Researcher: The target is a DUF1330 domain-containing protein from Hyphomicrobiales: MPAYVVIEVEVTEPAAYEEYRSQVPATIQKHGGKPLARGFTERLEGDTPFDRMSVIEFPDAETARTWFGSDEVRILNAMRQKSARSSAKLIVPS
The starting antibody Fv, with heavy (HC) and light (LC) chains each numbered sequentially, is: VH: QVQLQQPGTELVKPGASVKLSCKASGYTFTNHAMHWVKQRPGQGLEWIGHIEPKYDFTNYNEKFKRMATLTVDKSSSTAYMQLSSLTSEDSAVYYCARAHEYQEYIMDYWGQGTSVTVSS VL: EIQMTQTTSSLSASLGDRVTISCRASQDVFKFLNWYQQKPDGTVKLLIYYANNLQSGVPSRFSGSGSGTDYSLTISNLEQEDIATYFCQQDFLDPFTFGGGTKLEIK

Structure prediction before any mutation:
């Protein structure tokens, strides 16, 4: 059952954020993830500060958790958290 | 109507710098990234980098990082690329291209290009 | 860096022909693949984005297909105005690289 990781950001330190962003796609590929969508968001409703979103599909929730918790990605996640207000969520198949 | 206005030609001596302009009109300038692309005959197109005016943020192809500098003037809706320490390898047409508002790497409108010739 | 290969650098076809231009990436680009048309006068236009979405204002005789590493642009019912060079580009990983181009001529 596919699982989905949704990452939302509001960039606060652009140069540092780009260093994170440029490295993340290779890690997704290594773990069998598929980037489905990315970009700036149009607000349809709500008032969160995030204006960018990425959606990544994984074969299952365990694969998504392994990717997110891997040593390489933990370093990248720290770079993201230092350079943006951000959330990351996993949509777990029922 | 979206327009990206670039000067047609620039003649430059080896070792000098040039600042290329790209004047945008017909859309909200700060809502769209601006990309720059180099074209030499026989080598095709090379992505140089982009600038996001909303965040005053730049991202460069490593190959061009030491010689290209991207800036914007929001008040005149103009993007600039400065190329420094030019050699004959830098003779090319340089395009500016606007990104789609929500798909920041999709270049949906292009300028006509500036032909830069580096010669002694 | 992802290499984009268009093995056919030039091709000739007759008016009304169906033409297919190929593009291969050195690794999976997950359909983050665009097609651009450059006319002889240097004018560049976006044709196709995300592998198979037709840009607004582009004639429906243009279509894109592919996934993984292999992508194609197809022009059905070739017209005189389709004389141009066609470039693929991946926008998955920095730097966002282009194929070498395929020059299309009408014989």
């Amino acid at each position: 059952m596919p699982a989905y990781v949704v990452i939302e950001v509001e960039v606060t330190e652009p140069a540092a954020y780009e260093e994170y962003r440029s490295q993340v796609p290779a890690t997704i590929q290594k773990h069998g993830g598929k980037p489905l969508a990315r970009g700036f968001t149009e607000r349809l409703e709500g008032d969160t500060p995030f204006d960018r979103m990425s959606v990544i599909e994984f074969p299952d929730a365990e694969t998504a958790r392994t990717w997110f918790g891997s040593d390489e990605v933990r370093i990248l996640n720290a770079m993201r958290q230092k350079s943006a207000r951000s959330s990351a969520k996993l949509i777990v198949p029922s | 109507q979206v327009q990206l206005q670039q000067p047609g030609t620039e003649l430059v001596k080896p070792g000098a710098s040039v600042k290329l302009s790209c004047k945008a009109s017909g859309y909200t300038f700060t809502n769209h990234a601006m990309h720059w692309v180099k074209q030499r005959p026989g080598q095709g197109l090379e992505w140089i980098g982009h600038i996001e005016p909303k965040y005053d943020f730049t991202n460069y192809n490593e190959k061009f990082k030491r010689m290209a500098t991207l800036t914007v003037d929001k008040s005149s809706s103009t993007a600039y690329m400065q190329l420094s320490s030019l050699t004959s390898e830098d003779s090319a047409v340089y395009y500016c291209a606007r990104a789609h508002e929500y798909q920041e790497y999709i270049m949906d409108y292009w300028g006509q290009g500036t032909s830069v010739t580096v010669s002694s | 860096e992802i290499q984009m290969t268009q093995t056919t650098s030039s091709l000739s076809a007759s008016l009304g022909d169906r033409v297919t231009i190929s593009c291969r990436a050195s690794q999976d680009v997950f359909k983050f693949l665009n097609w651009y048309q450059q006319k002889p006068d240097g004018t560049v236009k976006l044709l196709i984005y995300y592998a198979n979405n037709l840009q607004s204002g582009v004639p429906s005789r243009f279509s894109g297909s592919g996934s993984g590493t292999d992508y194609s642009l197809t022009i059905s019912n070739l017209e005189q105005e389709d004389i141009a060079t066609y470039f693929c580009q991946q926008d998955f990983l920095d730097p966002f690289t282009f194929g070498g181009g395929t020059k299309l001529e009408i014989k």

Modeller: Every structure and binding effect here is a model's prediction, with no experiment behind it.

Researcher: LC F92, in CDR-L3, lies against target P25 and P35 and makes a backbone hydrogen bond to R38. What does F92Y do?

Modeller: Predicted binding is greatly improved, making this variant the reference. Tyrosine keeps those contacts and reaches target Q29, while HC Q103 gains a hydrogen bond to R38's backbone. The ring probably suits the prolines, and the hydroxyl the polar glutamine.

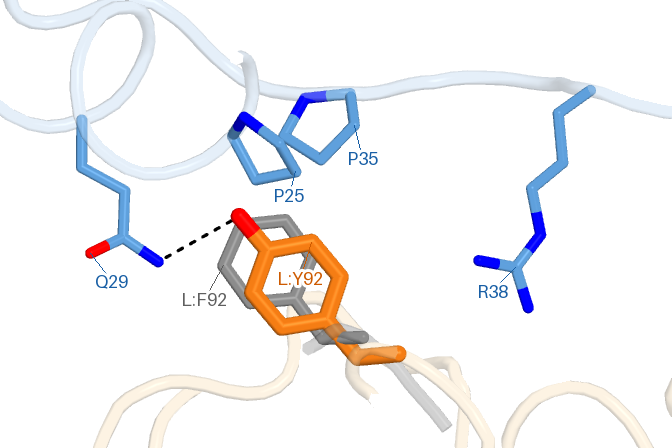
LC F92Y beside target P25, Q29, P35 and R38, with the old side chain gray, the new orange and the target blue. Here and below, any dashes link polar atoms that lie close in one sampled model; only those that persist from model to model count as bonds in the text.

Researcher: How about HC E104Q with LC F32M? E104, in CDR-H3, touches target F40 and salt-bridges R52; F32, in CDR-L1, rests on P35 and R38.

Modeller: The pair ranks far worse. Q104 retains F40 but loses the salt bridge, and M32 touches the same residues as before. Either the missing charge or the missing ring could be responsible.

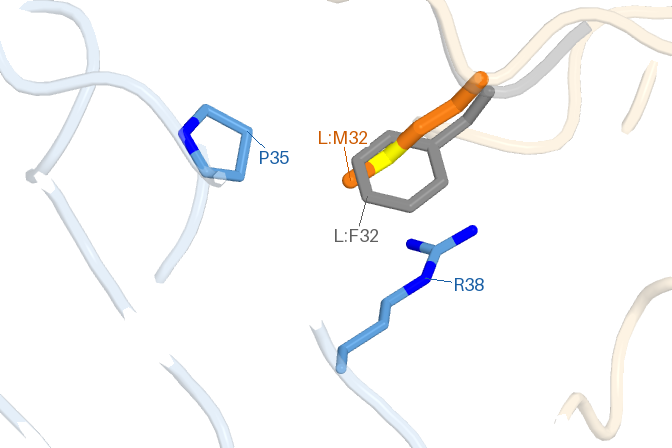
LC F32M with target P35 and R38.

Researcher: HC Y102 covers target F40, T41 and E42, with a backbone-to-backbone hydrogen bond to F40. Suppose Y102F joins LC Y92L, at the P25, Q29 and P35 patch?

Modeller: Computed binding goes down sharply, and no reliable pose emerges. Both hydroxyls and one ring disappear together, so the cause is unresolved.

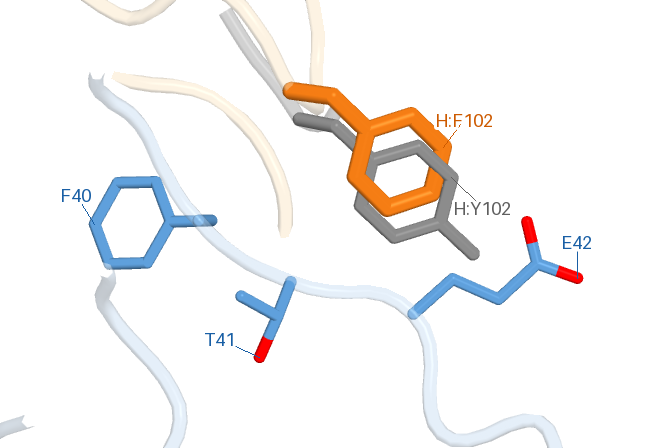
HC Y102F near target F40, T41 and E42.

Researcher: HC D108, at the base of CDR-H3, has no consistent target contact. What happens with D108A?

Modeller: It is expected to reduce affinity greatly, and the binder's placement becomes uncertain. Contacts don't explain this; the aspartate may support the loop's shape.

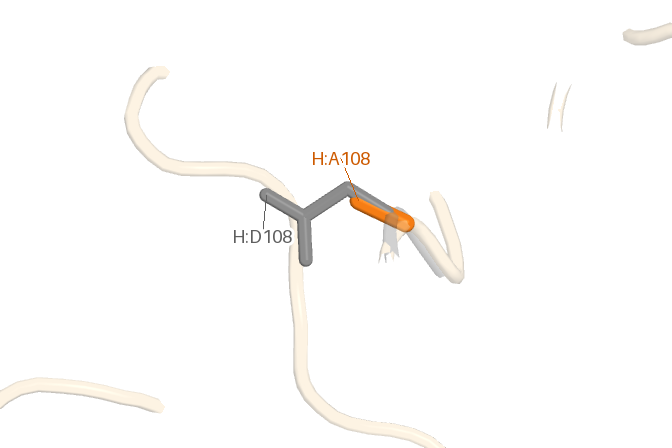
HC D108A laid onto the reference pose, with no target residue near enough to draw.

Researcher: Take HC Y105W with LC Q27E. Y105 hydrogen-bonds to target R21 and leans on R38, while Q27 grazes Q29.

Modeller: Predicted affinity decreases steeply. W105 lies against both arginines without the hydrogen bond, and E27 remains marginal. Losing the hydroxyl is a plausible cause, though the added charge could contribute.

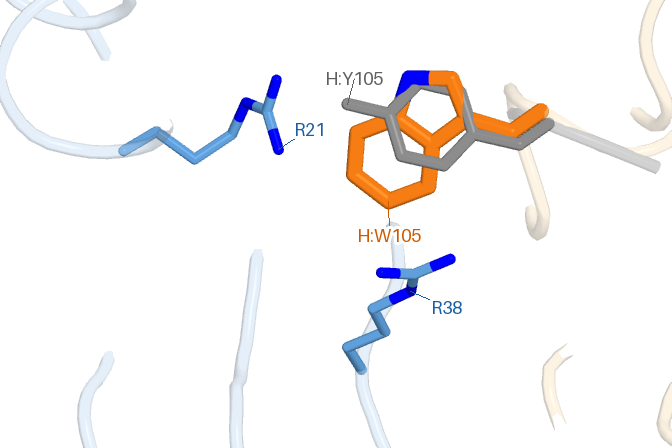
HC Y105W with target R21 and R38.

Researcher: And HC E104Q alone, at the contact with target F40 and R52?

Modeller: Predicted binding is essentially unchanged, so the reference stays. The salt bridge goes, Q104 still touches F40, and HC E52 now does too. That bridge looks dispensable, implicating LC F32M, or the combination, in the earlier loss.

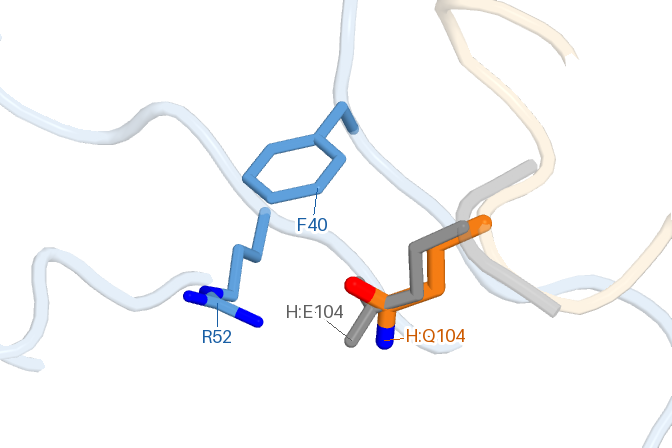
HC E104Q with target F40 and R52.

Researcher: Next is HC E101P with LC D94N. E101 only brushes target F40; D94 salt-bridges R21 but sits near the negative E18.

Modeller: This ranks better, and both edits enter the reference. P101 still only brushes F40, and N94 has no stable contact. Relieving repulsion from E18 may outweigh the lost bridge, or proline may stiffen CDR-H3.

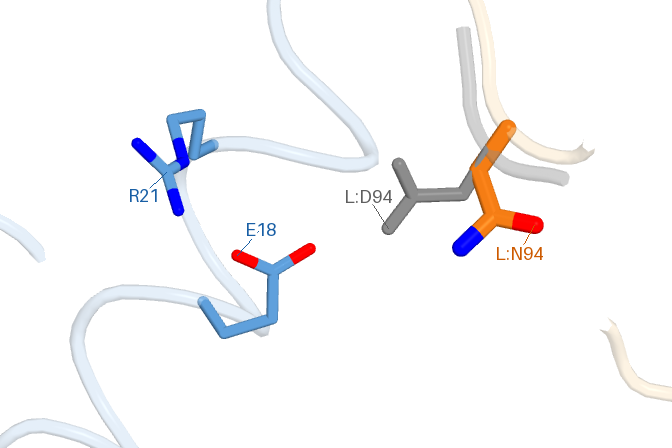
LC D94N near target E18 and R21.

Researcher: In CDR-H2, HC Y55 touches target F40 and hydrogen-bonds to D51, while F57 sits on helical P14 and E18. What about Y55F plus F57Y?

Modeller: Computed binding stays about level, and neither edit is kept. F55 has no lasting contact, and Y57 retains only P14. The lost contacts seem to matter little, unless the edits offset each other.

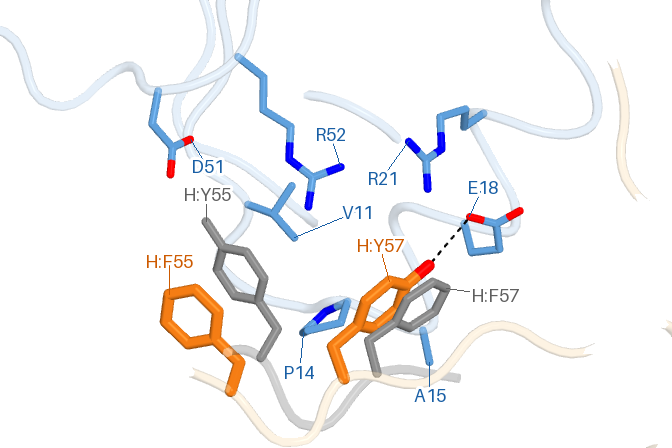
HC Y55F and F57Y near target V11, P14, E18 and D51.

Researcher: HC N59 hardly reaches target E18. LC Y92 covers P25, Q29 and P35, now hydrogen-bonding to Q29. How do N59S and Y92E fare?

Modeller: Predicted binding is strongly reduced. Yet S59 touches and hydrogen-bonds to E18, E92 salt-bridges R38, and LC Q27 bonds to Q29. These polar gains probably cannot replace a ring on the prolines, although neither edit is isolated.

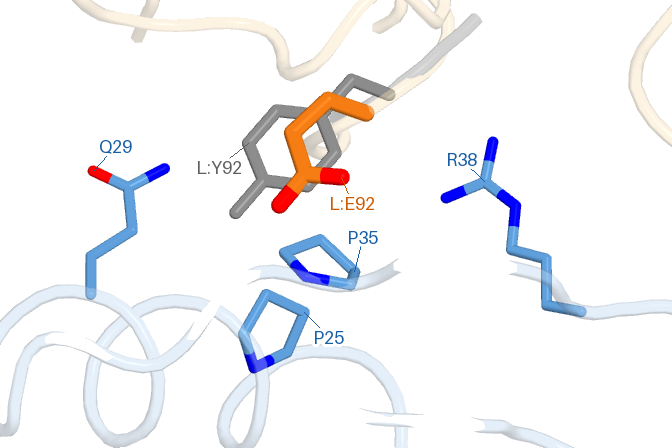
LC Y92E with target P25, Q29, P35 and R38.

Researcher: What if HC F57Y, over target P14 and E18, accompanies HC Y105D, at the R21 and R38 contact?

Modeller: The variant ranks far worse, with no dependable pose. Since F57Y was tolerated alongside Y55F, suspicion falls on Y105D. Aspartate complements arginine in charge but lacks tyrosine's reach and flat surface.

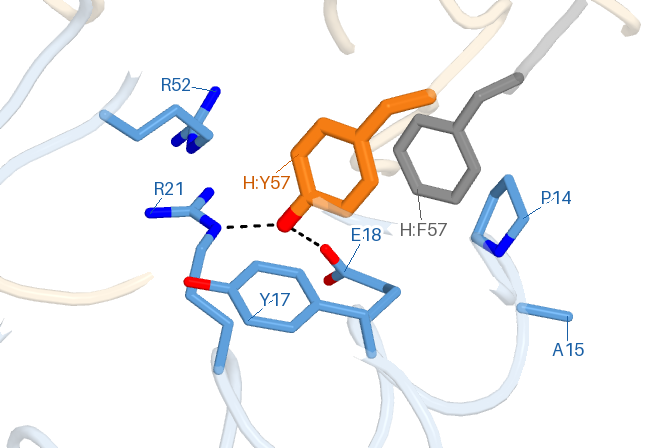
HC F57Y near target P14, A15, E18 and R21.

Researcher: HC E52 salt-bridges target R52. What comes of E52L with HC Y55F, at the F40 and D51 contact?

Modeller: Predicted affinity decreases. L52 scarcely touches R52, F55 keeps F40 without the D51 bond, and HC N59 settles against E18. With Y55F tolerated in another pairing, the lost salt bridge is the likelier cause.

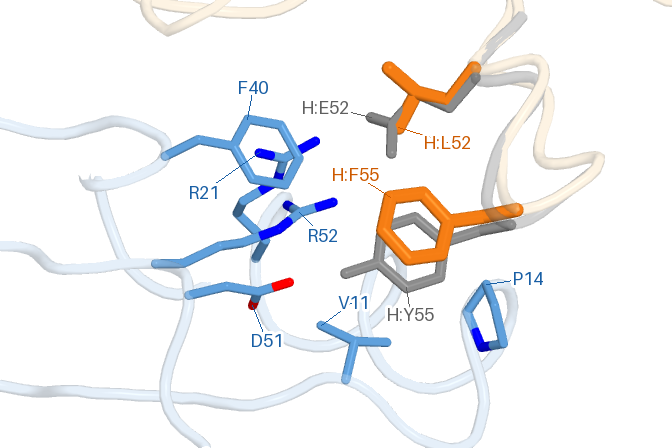
HC E52L and Y55F near target F40, D51 and R52.

Researcher: LC Q27 just skims target Q29. What does Q27Y give?

Modeller: Computed binding goes down. Y27 does contact and hydrogen-bond to Q29, and HC N59 and Y105 gain packing on E18 and R21. However, HC E104 loses a salt bridge it makes to R21 in the reference. A bulky edge residue may shift the fit elsewhere.

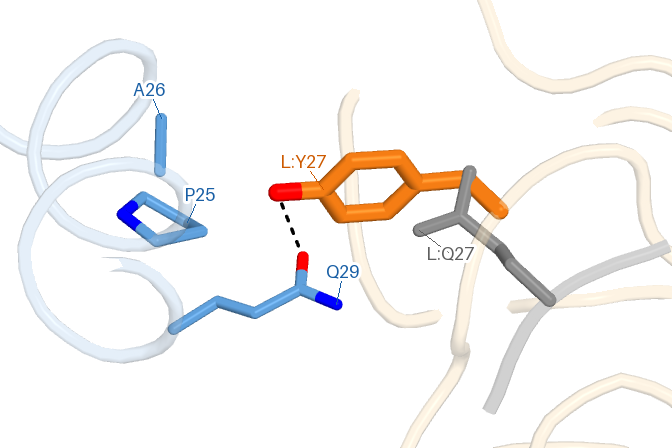
LC Q27Y with target P25, A26 and Q29.

Researcher: Consider HC Q103F with E104R. Q103 bonds to the backbone of target R38; E104 touches F40 and pairs with R21 and R52.

Modeller: Together they are expected to reduce affinity severely, and the pose is unresolved. Arginine would face positive neighbours, and phenylalanine's side chain cannot hydrogen-bond. Either could disrupt the fit.

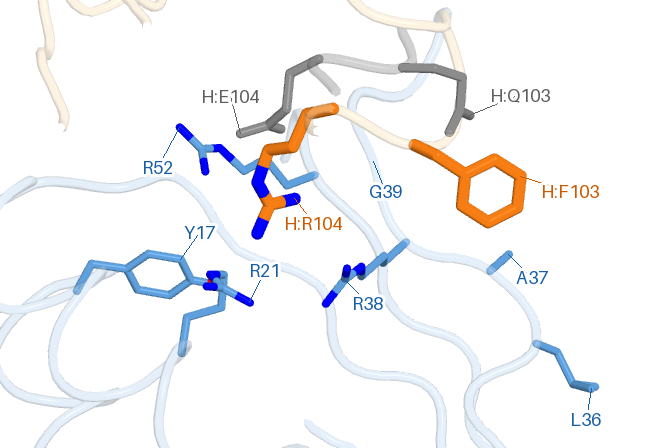
HC Q103F and E104R near target R21, R38 and R52.

Researcher: And HC Y102M with Q103D, where the tyrosine spans target F40 to E42 and the glutamine holds R38's backbone?

Modeller: Predicted binding is much reduced. M102 leaves its patch and only grazes R38, while D103 packs and salt-bridges there. LC Y92 switches its hydrogen bond from Q29 to P25's backbone. The binder appears to shift, perhaps for lack of the ring at 102.

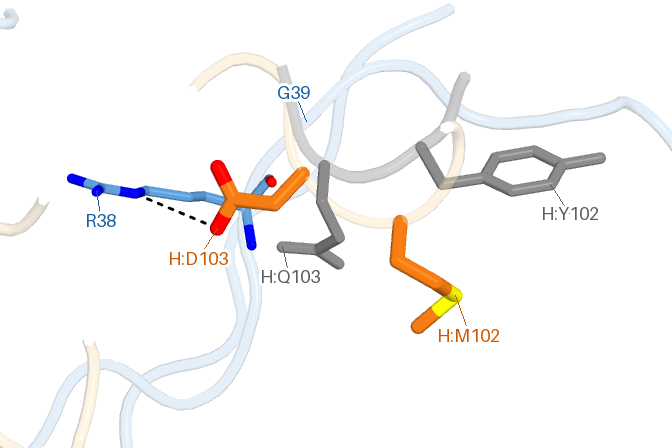
HC Y102M and Q103D by target R38 and G39, with the old binder laid onto the new pose.

Researcher: What does HC Y102M do by itself at target F40, T41 and E42?

Modeller: It also ranks far worse, with no trustworthy pose, so this edit alone suffices. Flexible methionine probably cannot cover the strand end and adjoining loop as tyrosine does.

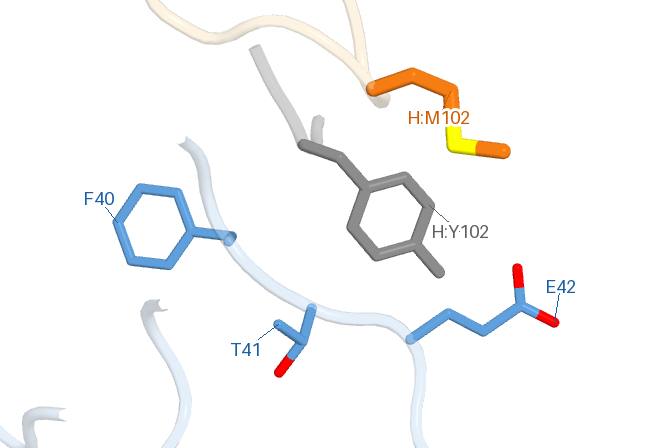
HC Y102M laid onto the reference pose beside target F40, T41 and E42.

Researcher: LC F32 contacts target P35 and R38, and LC L93 contacts P25. How about F32W with L93M?

Modeller: Predicted affinity decreases greatly. W32 bonds to P35's backbone and lies on A37 and R38, while M93 keeps P25. LC Y50 loses its hydrogen bond to L36's backbone, and LC Y92 trades its Q29 bond for P25's backbone. The larger ring may displace its neighbours, though L93M could share responsibility.

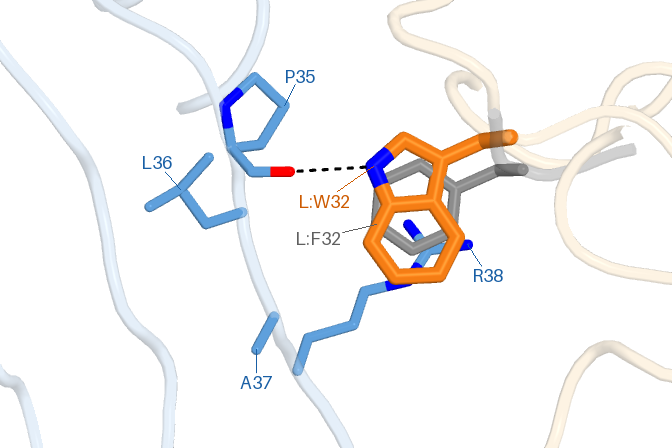
LC F32W with target P35, L36, A37 and R38.

Researcher: Suppose HC Y55F, at target F40 and D51, comes with HC T58G, where threonine makes no regular contact?

Modeller: Computed binding goes up, and the reference takes both edits. F55 moves onto target V11 and P14, G58 stays out of contact, and HC N59 packs and hydrogen-bonds with E18. Glycine may let CDR-H2 bring the ring to this nonpolar patch, which F55 misses in its other pairings, but neither edit appears alone.

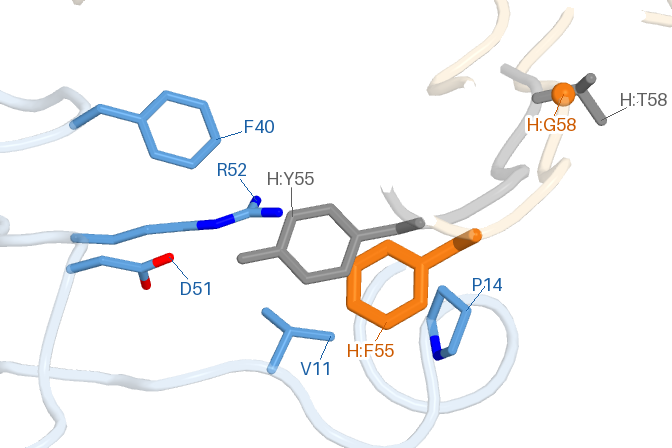
HC Y55F and T58G near target V11, P14, F40 and D51.

Researcher: What about HC F55K, on target V11 and P14, with LC Y92F, on P25, Q29 and P35?

Modeller: Predicted binding is reduced. K55 keeps P14 and bonds to V11's backbone. F92 keeps the prolines and makes a backbone bond to R38, but loses Q29. That fits the earlier preference for tyrosine, though lysine may also suit its nonpolar patch poorly.

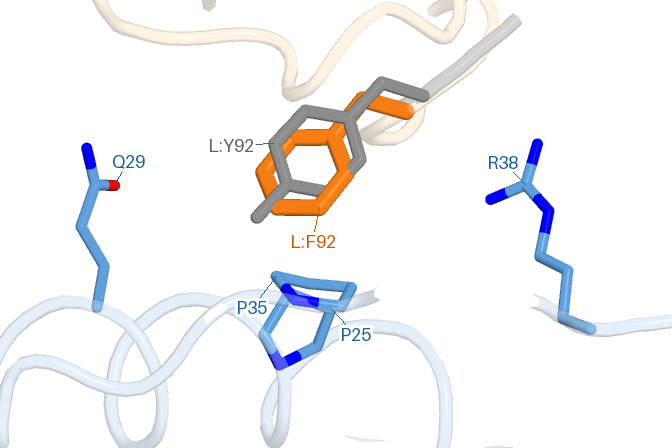
LC Y92F with target P25, Q29, P35 and R38.

Researcher: Which design is best overall?

Modeller: The one carrying HC Y55F, T58G and E101P with LC F92Y and D94N. It ranks far better than the start, and its predicted interface is confident: VH: QVQLQQPGTELVKPGASVKLSCKASGYTFTNHAMHWVKQRPGQGLEWIGHIEPKFDFGNYNEKFKRMATLTVDKSSSTAYMQLSSLTSEDSAVYYCARAHPYQEYIMDYWGQGTSVTVSS VL: EIQMTQTTSSLSASLGDRVTISCRASQDVFKFLNWYQQKPDGTVKLLIYYANNLQSGVPSRFSGSGSGTDYSLTISNLEQEDIATYFCQQDYLNPFTFGGGTKLEIK

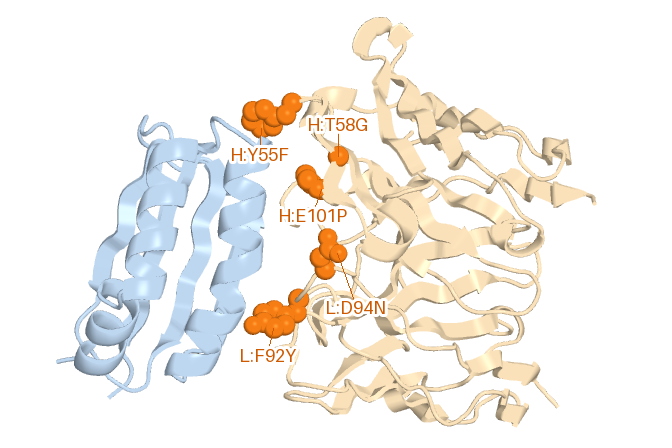
The final complex, target pale blue and binder pale orange, with side chains changed from the start as orange spheres.

Researcher: So what does this target want from a binder?

Modeller: The predictions favor aromatic rings with well-placed polar groups. The clearest cases are tyrosine at LC 92, across target P25, Q29 and P35, and at HC 102, over F40 to E42. Paired edits also point to HC Y105 by R21 and R38, phenylalanine at LC 32, and an acid at HC 52 facing R52.

In the best model, target R38 is also held by LC D91 and HC Q103, and LC F30 covers Q29, K34 and P35. HC F55 on V11 and P14 is favored alongside G58, as is neutral LC 94 alongside HC P101. HC 104 tolerates glutamine, but arginine there is suspect.

The predictions argue against trading the central rings for flexible or acidic side chains, adding bulk at LC 27 or possibly LC 32, and removing HC D108. A new hydrogen bond or salt bridge often comes with weaker predicted binding, so judge it by what the rest of the interface gives up.